A nanobody against the toxin RelE

A tyrosine sits on a helix of the target, a few residues past an exposed strand, offering both a flat ring and a hydroxyl to a partner. The target is the addiction module toxin RelE from Bacteria candidate phyla, and the binder is a nanobody. All structures and binding outcomes here come from computation, not measurement.

Target sequence: MKEKKFTIRFSNKAYHSFKRILQEWQHRVEEAISSLAQSPFYGKKMWGKFQAKRHLRVWPYRIIYEVKEKENLIYILNIAQRRSIGYKCFF

Starting nanobody: QVQLQESGGGLVQPGGSLRLSCAASGSISGIFRMGWYRQAPGKQRELVAAIFVSGSTNYADSVKGRFTISRDNAKNTVYLQMNSLKPEDTAVYYCTALVSEDQAIYWGQGTQVTVSS

Predicted structure:
């Protein structure tokens, strides 16, 4: 059987954050996000509710995402740079 | 919903040139970024070049000075001009697009480029 591919979509917050990333780093972030289509659970689990959130590090950024298995969807919730956002980098 | 179609691949001698095209079709409402990745057998997919809605470009070090990415906004098409081709450029080349309205990443099916003496 052909392997089912996950679709990758961004929340509004994540999309706007992605657009503000320096171009040099945007391709690295995009490459890491795109690899999740084949390995959705690669990122480390985070503390959270019933719907487990995961994070993936692409220094100096962290990508917060959620796997919606029933929809074959990887939903990118946030992209944060730890140094400049205080305590919001994890949301 | 959005489909990307690559074309222009083929067999070429070292030192030769190819021009790849990638046309986006479907329900398109602005493209923030288009680009090309490549994957050789047994290797990970790697960035080749990207072009943003601003016109800014980004290239892998291995292709700088040899490859040029450009776009035609009216046709929603991106081009990769590949000059001074080397055997190490042999790979399947994939087009990618980040579509603004969808806030989603799309990939093409790939086109084979083979550089061989």
């Amino acid at each position: 059987m052909k392997e089912k591919k996950f679709t990758i979509r961004f929340s509004n917050k994540a999309y706007h954050s992605f657009k503000r990333i320096l171009q040099e780093w945007q391709h690295r972030v995009e490459e890491a996000i795109s690899s999740l289509a084949q390995s959705p659970f690669y990122g480390k689990k985070m503390w959270g509710k019933f719907q487990a959130k995961r994070h993936l590090r692409v220094w100096p950024y962290r990508i917060i995402y959620e796997v919606k298995e029933k929809e074959n969807l990887i939903y990118i919730l946030n992209i944060a740079q730890r140094r400049s956002i205080g305590y919001k980098c994890f949301f | 919903q959005v489909q990307l179609q690559e074309s222009g691949g083929g067999l070429v001698q070292p030192g030769g040139s190819l021009r790849l095209s990638c046309a986006a079709s479907g329900s398109i409402s602005g493209i923030f970024r288009m680009g090309w990745y490549r994957q050789a057998p047994g290797k990970q997919r790697e960035l080749v070049a990207a072009i943003f809605v601003s016109g800014s470009t980004n290239y892998a070090d291995s292709v700088k000075g040899r490859f040029t990415i450009s776009r035609d906004n009216a046709k929603n098409t991106v081009y990769l001009q590949m000059n001074s081709l080397k055997p190490e450029d042999t790979a399947v080349y994939y087009c990618t697009a980040l579509v603004s309205e969808d806030q989603a990443i799309y990939w093409g099916q790939g086109t084979q480029v083979t550089v061989s003496s």

Numbering runs sequentially along each chain and follows no antibody scheme. At the start, the nanobody's CDR3 loop lies along target strand residues Ile8, Arg9 and Phe10 and reaches that tyrosine, Tyr15. CDR1, CDR2 and part of the framework meet the target's helical surface between Phe18 and Ser34. Every substitution is in the nanobody, and each variant is built on the running best and compared with it.

Q: What does Gln103Met do in CDR3, where the glutamine hydrogen-bonds to the target's Phe10 backbone and Asn12 and rests against Tyr15?

A: Computed binding stays about level, and the starting design remains the running best. Methionine keeps the backbone pairing with Phe10 and lies against Asn12 and Tyr15, while binder Phe52 gains contact with target His27. Nonpolar contact may make up for the lost side-chain hydrogen bonds.

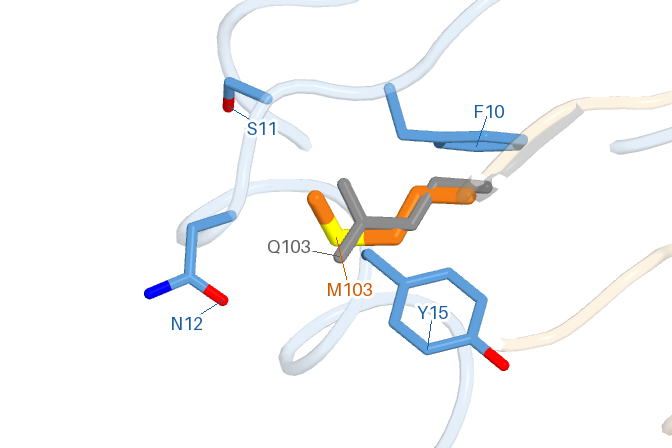
Gln103Met beside target Phe10, Asn12 and Tyr15, with the old side chain gray, the new one orange and the target blue. The close-ups each come from a single predicted structure, whose polar contacts are dashed; the text goes by what most predictions agree on, which may be fewer bonds.

Q: What about Gln103Arg/Ile105Leu, which changes the same glutamine along with a CDR3 isoleucine that pairs with the target's Ile8 backbone and touches Ile8, Phe10 and Glu30?

A: Computed binding goes up, making this the running best. Arg103 keeps the hydrogen bonds to Phe10 and stretches across target Phe10, Ser11, Asn12 and Tyr15, despite the like charge of Arg9 nearby. Leu105 loses Phe10, and binder Tyr37 gains a hydrogen bond to Glu30. Arginine's reach may help, but neither substitution can be credited alone.

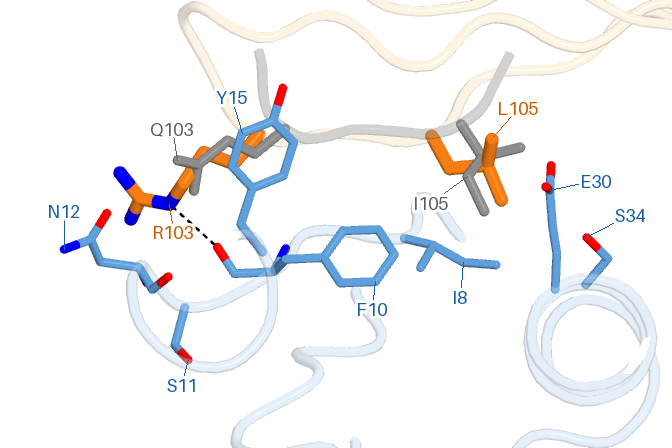
Gln103Arg/Ile105Leu with target Ile8, Phe10, Ser11, Asn12, Tyr15 and Glu30.

Q: How does Ser100Pro fare, given that this CDR3 serine only grazes target Tyr15?

A: The predicted effect is negative. The complex cannot be modelled reliably, so there are no new contacts to read. Proline restricts the backbone, which may not suit the loop in this particular design.

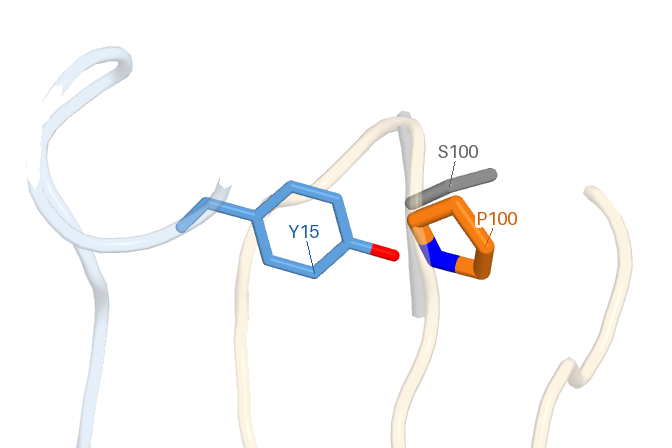
Ser100Pro near target Tyr15.

Q: Binder Arg103 spans target Phe10 to Tyr15, so what follows from Arg103Tyr?

A: Computed binding goes down. Tyrosine keeps the backbone pairing and hydrogen-bonds to Asn12, but loses Ser11 and the additional bond to the Phe10 backbone. Binder Leu105 also leaves target Glu30. A rigid ring probably follows this surface less well than a flexible chain.

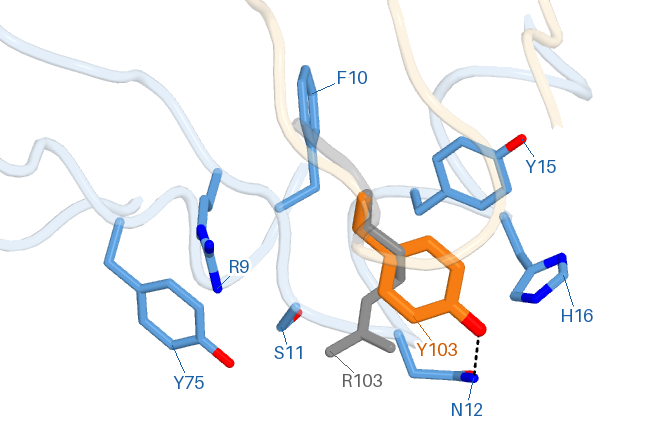
Arg103Tyr with target Phe10, Ser11, Asn12 and Tyr15.

Q: What happens with Ser100Tyr/Ala104Gly, replacing the serine near target Tyr15 and a CDR3 alanine that touches Arg9?

A: Computed binding goes down sharply, and no dependable binding geometry emerges. Tyrosine could crowd the loop, and glycine could loosen the segment that pairs with the target strand. Their shares cannot be separated.

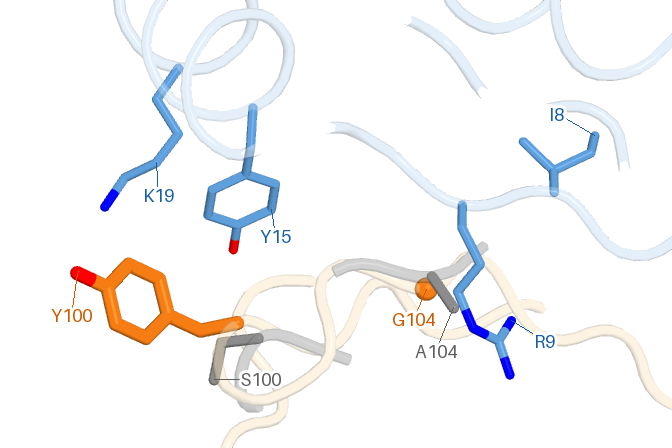
Ser100Tyr/Ala104Gly near target Ile8, Arg9, Tyr15 and Lys19.

Q: Does Thr57Val matter in CDR2, where the threonine just brushes target Gln23?

A: The predicted effect is neutral, and the running best stands. Valine makes no lasting target contact, though binder Gln39 picks up a hydrogen bond to target Gln38. Position 57 seems to lie outside the working interface.

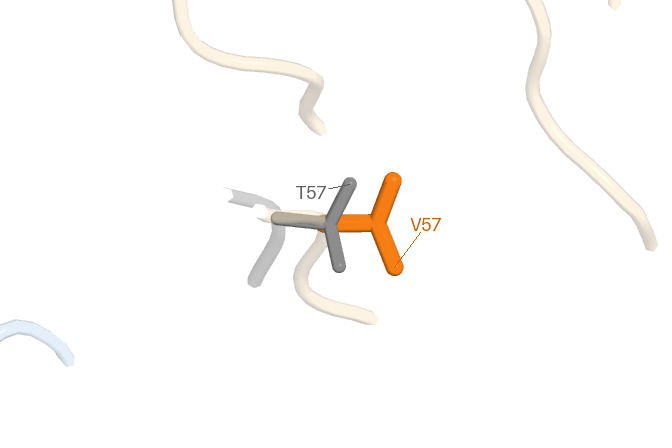
Thr57Val, with no target residue close enough to draw.

Q: And Phe32Trp/Arg103Ser, which alters a CDR1 ring resting on target Lys19 and the arginine spanning Phe10 to Tyr15?

A: The predicted effect is strongly negative, leaving the nanobody's placement uncertain. Serine is too short to cover arginine's footprint, and tryptophan may be too large beside Lys19. Either or both could be responsible.

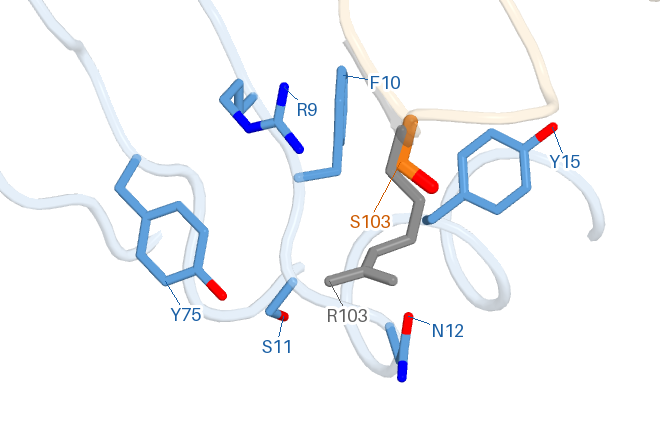
The Arg103Ser part of the variant, with target Phe10, Ser11, Asn12 and Tyr15.

Q: What comes of Asp102Trp in CDR3, where the aspartate has a backbone hydrogen bond with target Arg9?

A: Computed binding hardly moves, so the substitution is not kept. The same bond persists with tryptophan. Since such different side chains perform alike, the backbone probably does the work here.

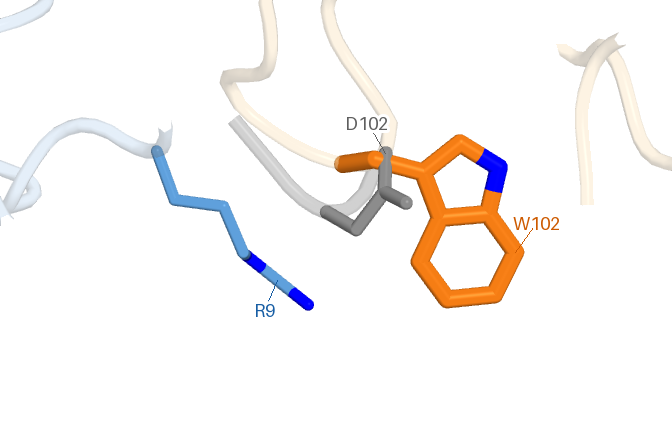
Asp102Trp beside target Arg9.

Q: How about Ser100Val, at the serine that skims target Tyr15?

A: Computed binding goes down. Valine does settle against Tyr15, and binder Gln39 bonds to target Gln38, but binder Arg103 loses target Ser11. The branched side chain may nudge the loop out of place, so added contact need not be a gain.

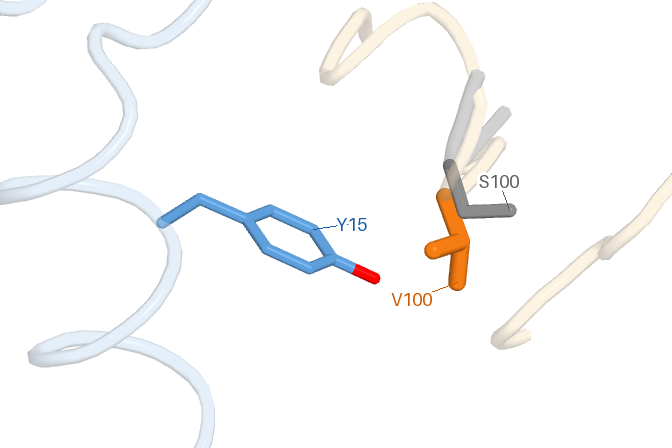
Ser100Val beside target Tyr15.

Q: What does a hydroxyl add in Phe32Tyr, where the phenylalanine lies against target Lys19?

A: The predicted effect is positive, and this becomes the running best. Tyr32 keeps the Lys19 contact and hydrogen-bonds to target Gln26, while binder Ser100 moves closer against Tyr15. The likely benefit is a new polar partner gained without giving up the ring.

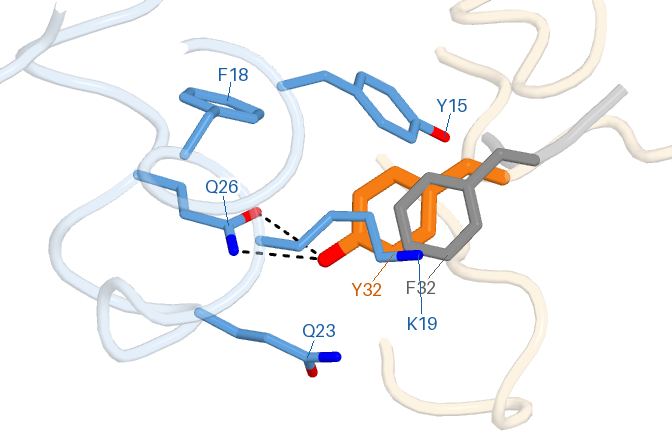
Phe32Tyr with target Phe18, Lys19 and Gln26.

Q: What results from Tyr32Phe/Arg103Lys, changing the tyrosine bonded to target Gln26 and the arginine bonded to the Phe10 backbone?

A: Computed binding goes down. The Gln26 bond disappears and binder Ser100 eases away from Tyr15. Lysine keeps the backbone pairing and bonds to Asn12, but loses Ser11 and the additional Phe10 bond. Undoing Phe32Tyr could explain the drop by itself, so lysine's role is unclear.

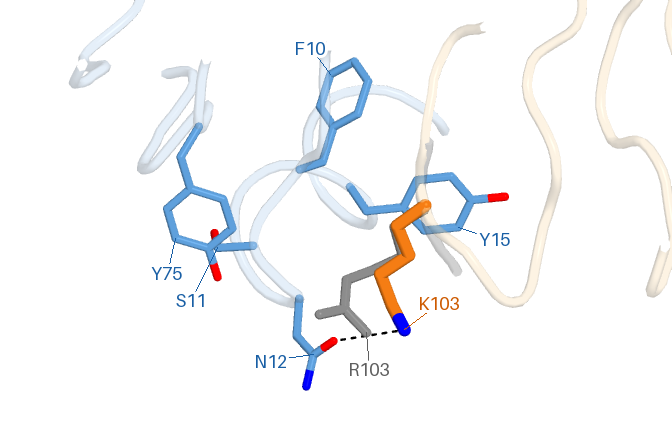
The Arg103Lys part of the variant, with target Phe10, Ser11, Asn12 and Tyr15.

Q: What does Arg103Trp make of arginine's footprint over target Phe10, Ser11, Asn12 and Tyr15?

A: Computed binding goes down steeply, and the model offers no trustworthy arrangement. Together with tyrosine's result, this suggests that the spot accommodates slender, flexible side chains better than bulky rings.

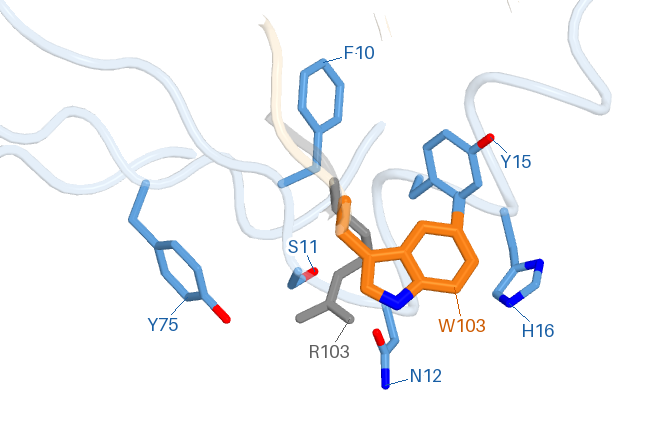
Arg103Trp with target Phe10, Ser11, Asn12 and Tyr15.

Q: What about Asp102Thr, at the aspartate with the backbone bond to target Arg9?

A: The predicted effect is negligible, and aspartate stays. Threonine retains the bond, as tryptophan does. The negative charge appears dispensable, even near an arginine.

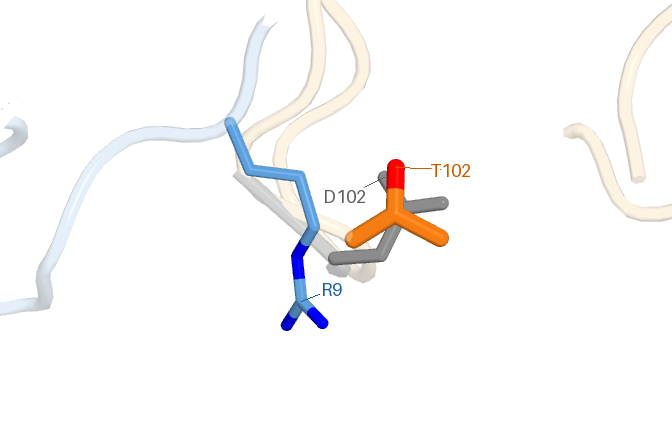
Asp102Thr beside target Arg9.

Q: How does Arg33Gln/Ser100Val turn out, given that the CDR1 arginine forms a salt bridge with target Glu30 and the serine touches Tyr15?

A: The predicted effect is strongly negative, with no credible model of the complex. Valine alone is unfavorable in an earlier design, and neutral glutamine cannot form a salt bridge. Losing that charge pair plausibly deepens the drop, though Arg33Gln is never tested alone.

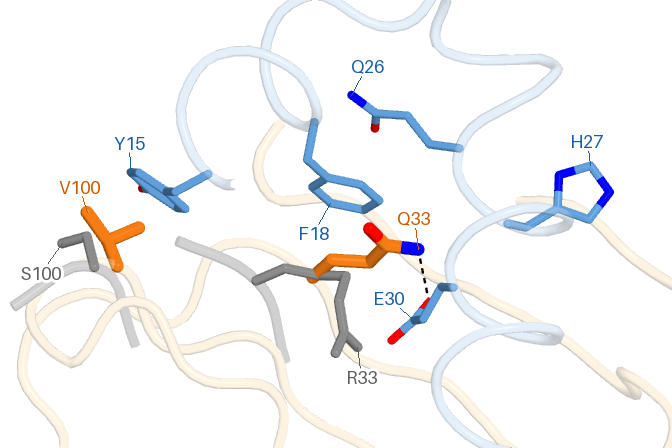
Arg33Gln/Ser100Val near target Tyr15, Gln26 and Glu30.

Q: What happens with Phe52Asn in CDR2, where the ring leans on target Gln23?

A: Computed binding goes up by a wide margin, giving a new running best. Asn52 hydrogen-bonds to target Gln26. Binder Tyr32 and Arg33 both reach target Phe18, and Arg33 bonds to Gln23. Binder Leu105 loses Glu30, and Ser100 now meets Tyr15 through a hydrogen bond. A small amide probably suits these glutamines and leaves CDR1 room to settle.

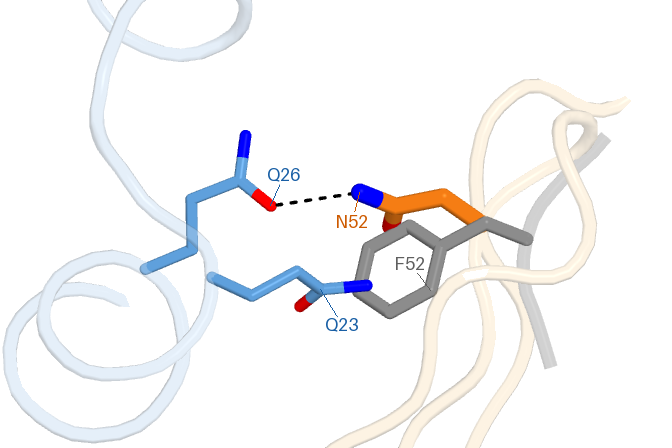
Phe52Asn with target Gln23 and Gln26.

Q: And Asn52Arg, replacing the asparagine bonded to target Gln26?

A: Computed binding goes down. Arginine also bonds to Gln26 and touches Gln23, but binder Arg33 loses Phe18 and Gln23, and binder Ser56 loses its backbone bond with Gln23. Like phenylalanine, a large side chain here seems to obstruct its neighbors.

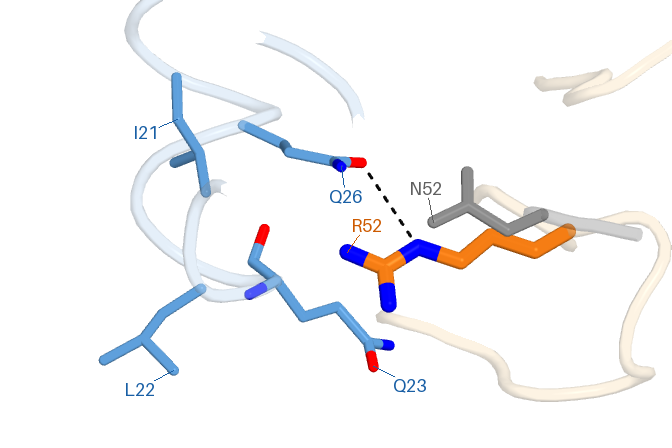
Asn52Arg with target Leu22, Gln23 and Gln26.

Q: What does Asn58Ser change in CDR2, where the asparagine touches target Gln23 and His27 and hydrogen-bonds to the latter?

A: Computed binding is essentially unchanged, and asparagine is retained. Serine reproduces those contacts, and binder Asn52 adds a bond to Gln23. Either small polar residue appears adequate.

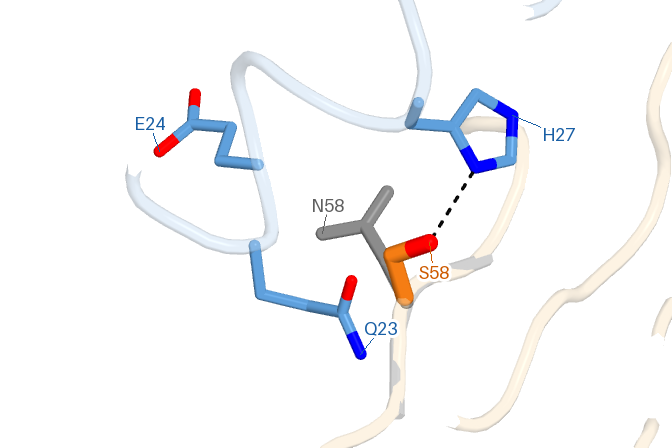
Asn58Ser with target Gln23, Glu24 and His27.

Q: With binder Ser100 hydrogen-bonded to target Tyr15, what follows from Ser100Leu?

A: The predicted effect is large and negative. Leucine lies against Tyr15 but gives up the hydrogen bond, while binder Arg33 presses on target Glu30 and binder Asn52 bonds to Gln23. As with valine, added bulk may distort the loop, and the lost bond may contribute.

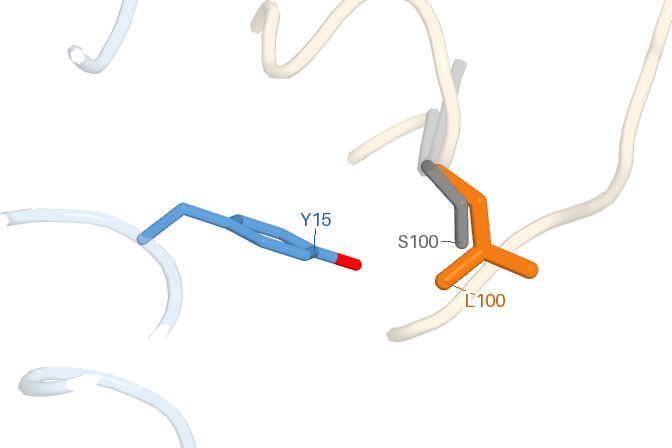
Ser100Leu beside target Tyr15.

Q: What about Asn58Ser/Ser100Pro, changing the residues bonded to target His27 and Tyr15, respectively?

A: Computed binding holds about steady, so the running best stands. Ser58 keeps its contacts, binder Asn52 bonds to Gln23, and Pro100 only grazes Tyr15. The Tyr15 hydrogen bond therefore seems dispensable. The contacts do not explain why compact proline is tolerated here but not earlier.

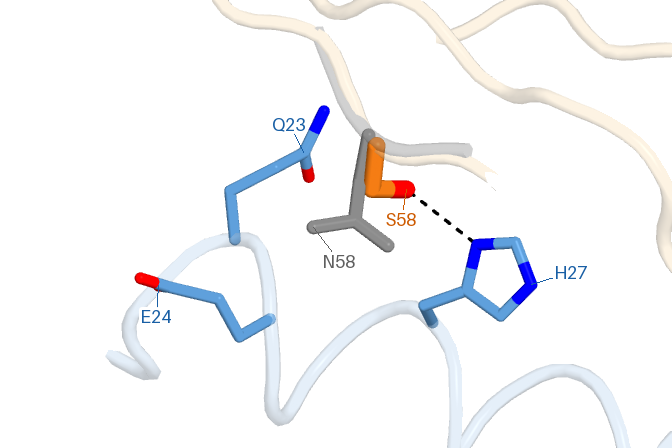
The Asn58Ser part of the variant, with target Gln23, Glu24 and His27.

The overall best design carries Phe32Tyr/Phe52Asn/Gln103Arg/Ile105Leu. Its computed binding is far above that of the start, and its interface is modelled with confidence.

Final nanobody: QVQLQESGGGLVQPGGSLRLSCAASGSISGIYRMGWYRQAPGKQRELVAAINVSGSTNYADSVKGRFTISRDNAKNTVYLQMNSLKPEDTAVYYCTALVSEDRALYWGQGTQVTVSS

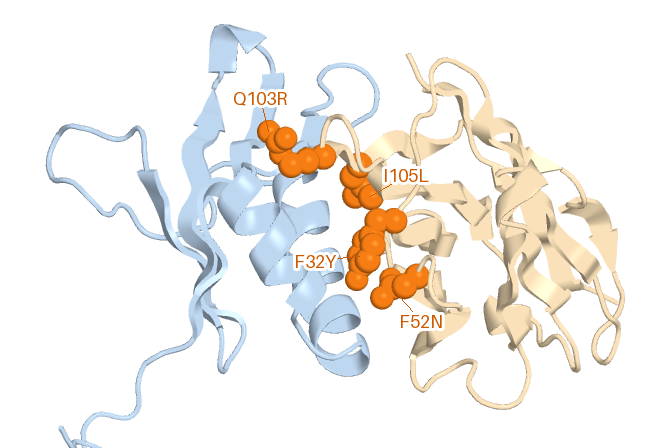
The final complex, with the target pale blue, the binder pale orange and the substituted side chains as orange spheres.

Along the target's strand, the predictions favor a CDR3 that pairs its backbone with Ile8 and Phe10 through binder positions 105 and 103. Position 103 suits a long, flexible side chain, with arginine appearing alongside Leu105 in the best design. Position 100, beside target Tyr15, is best kept small, preferably serine. Binder Leu98 supplies nonpolar contact with target Phe10, Tyr15 and Phe18, though it is never varied.

On the helical surface, the predictions favor polar partners for target Gln23 and Gln26: tyrosine at binder position 32, a compact asparagine at 52, and a small polar residue at 58, which also reaches His27. Binder Arg33 and its salt bridge to target Glu30 look worth preserving, while positions 57 and 102 tolerate the changes tried. The choices to avoid, by these predictions, are aromatic rings at 103, branched or bulky residues at 100, and large side chains at 52.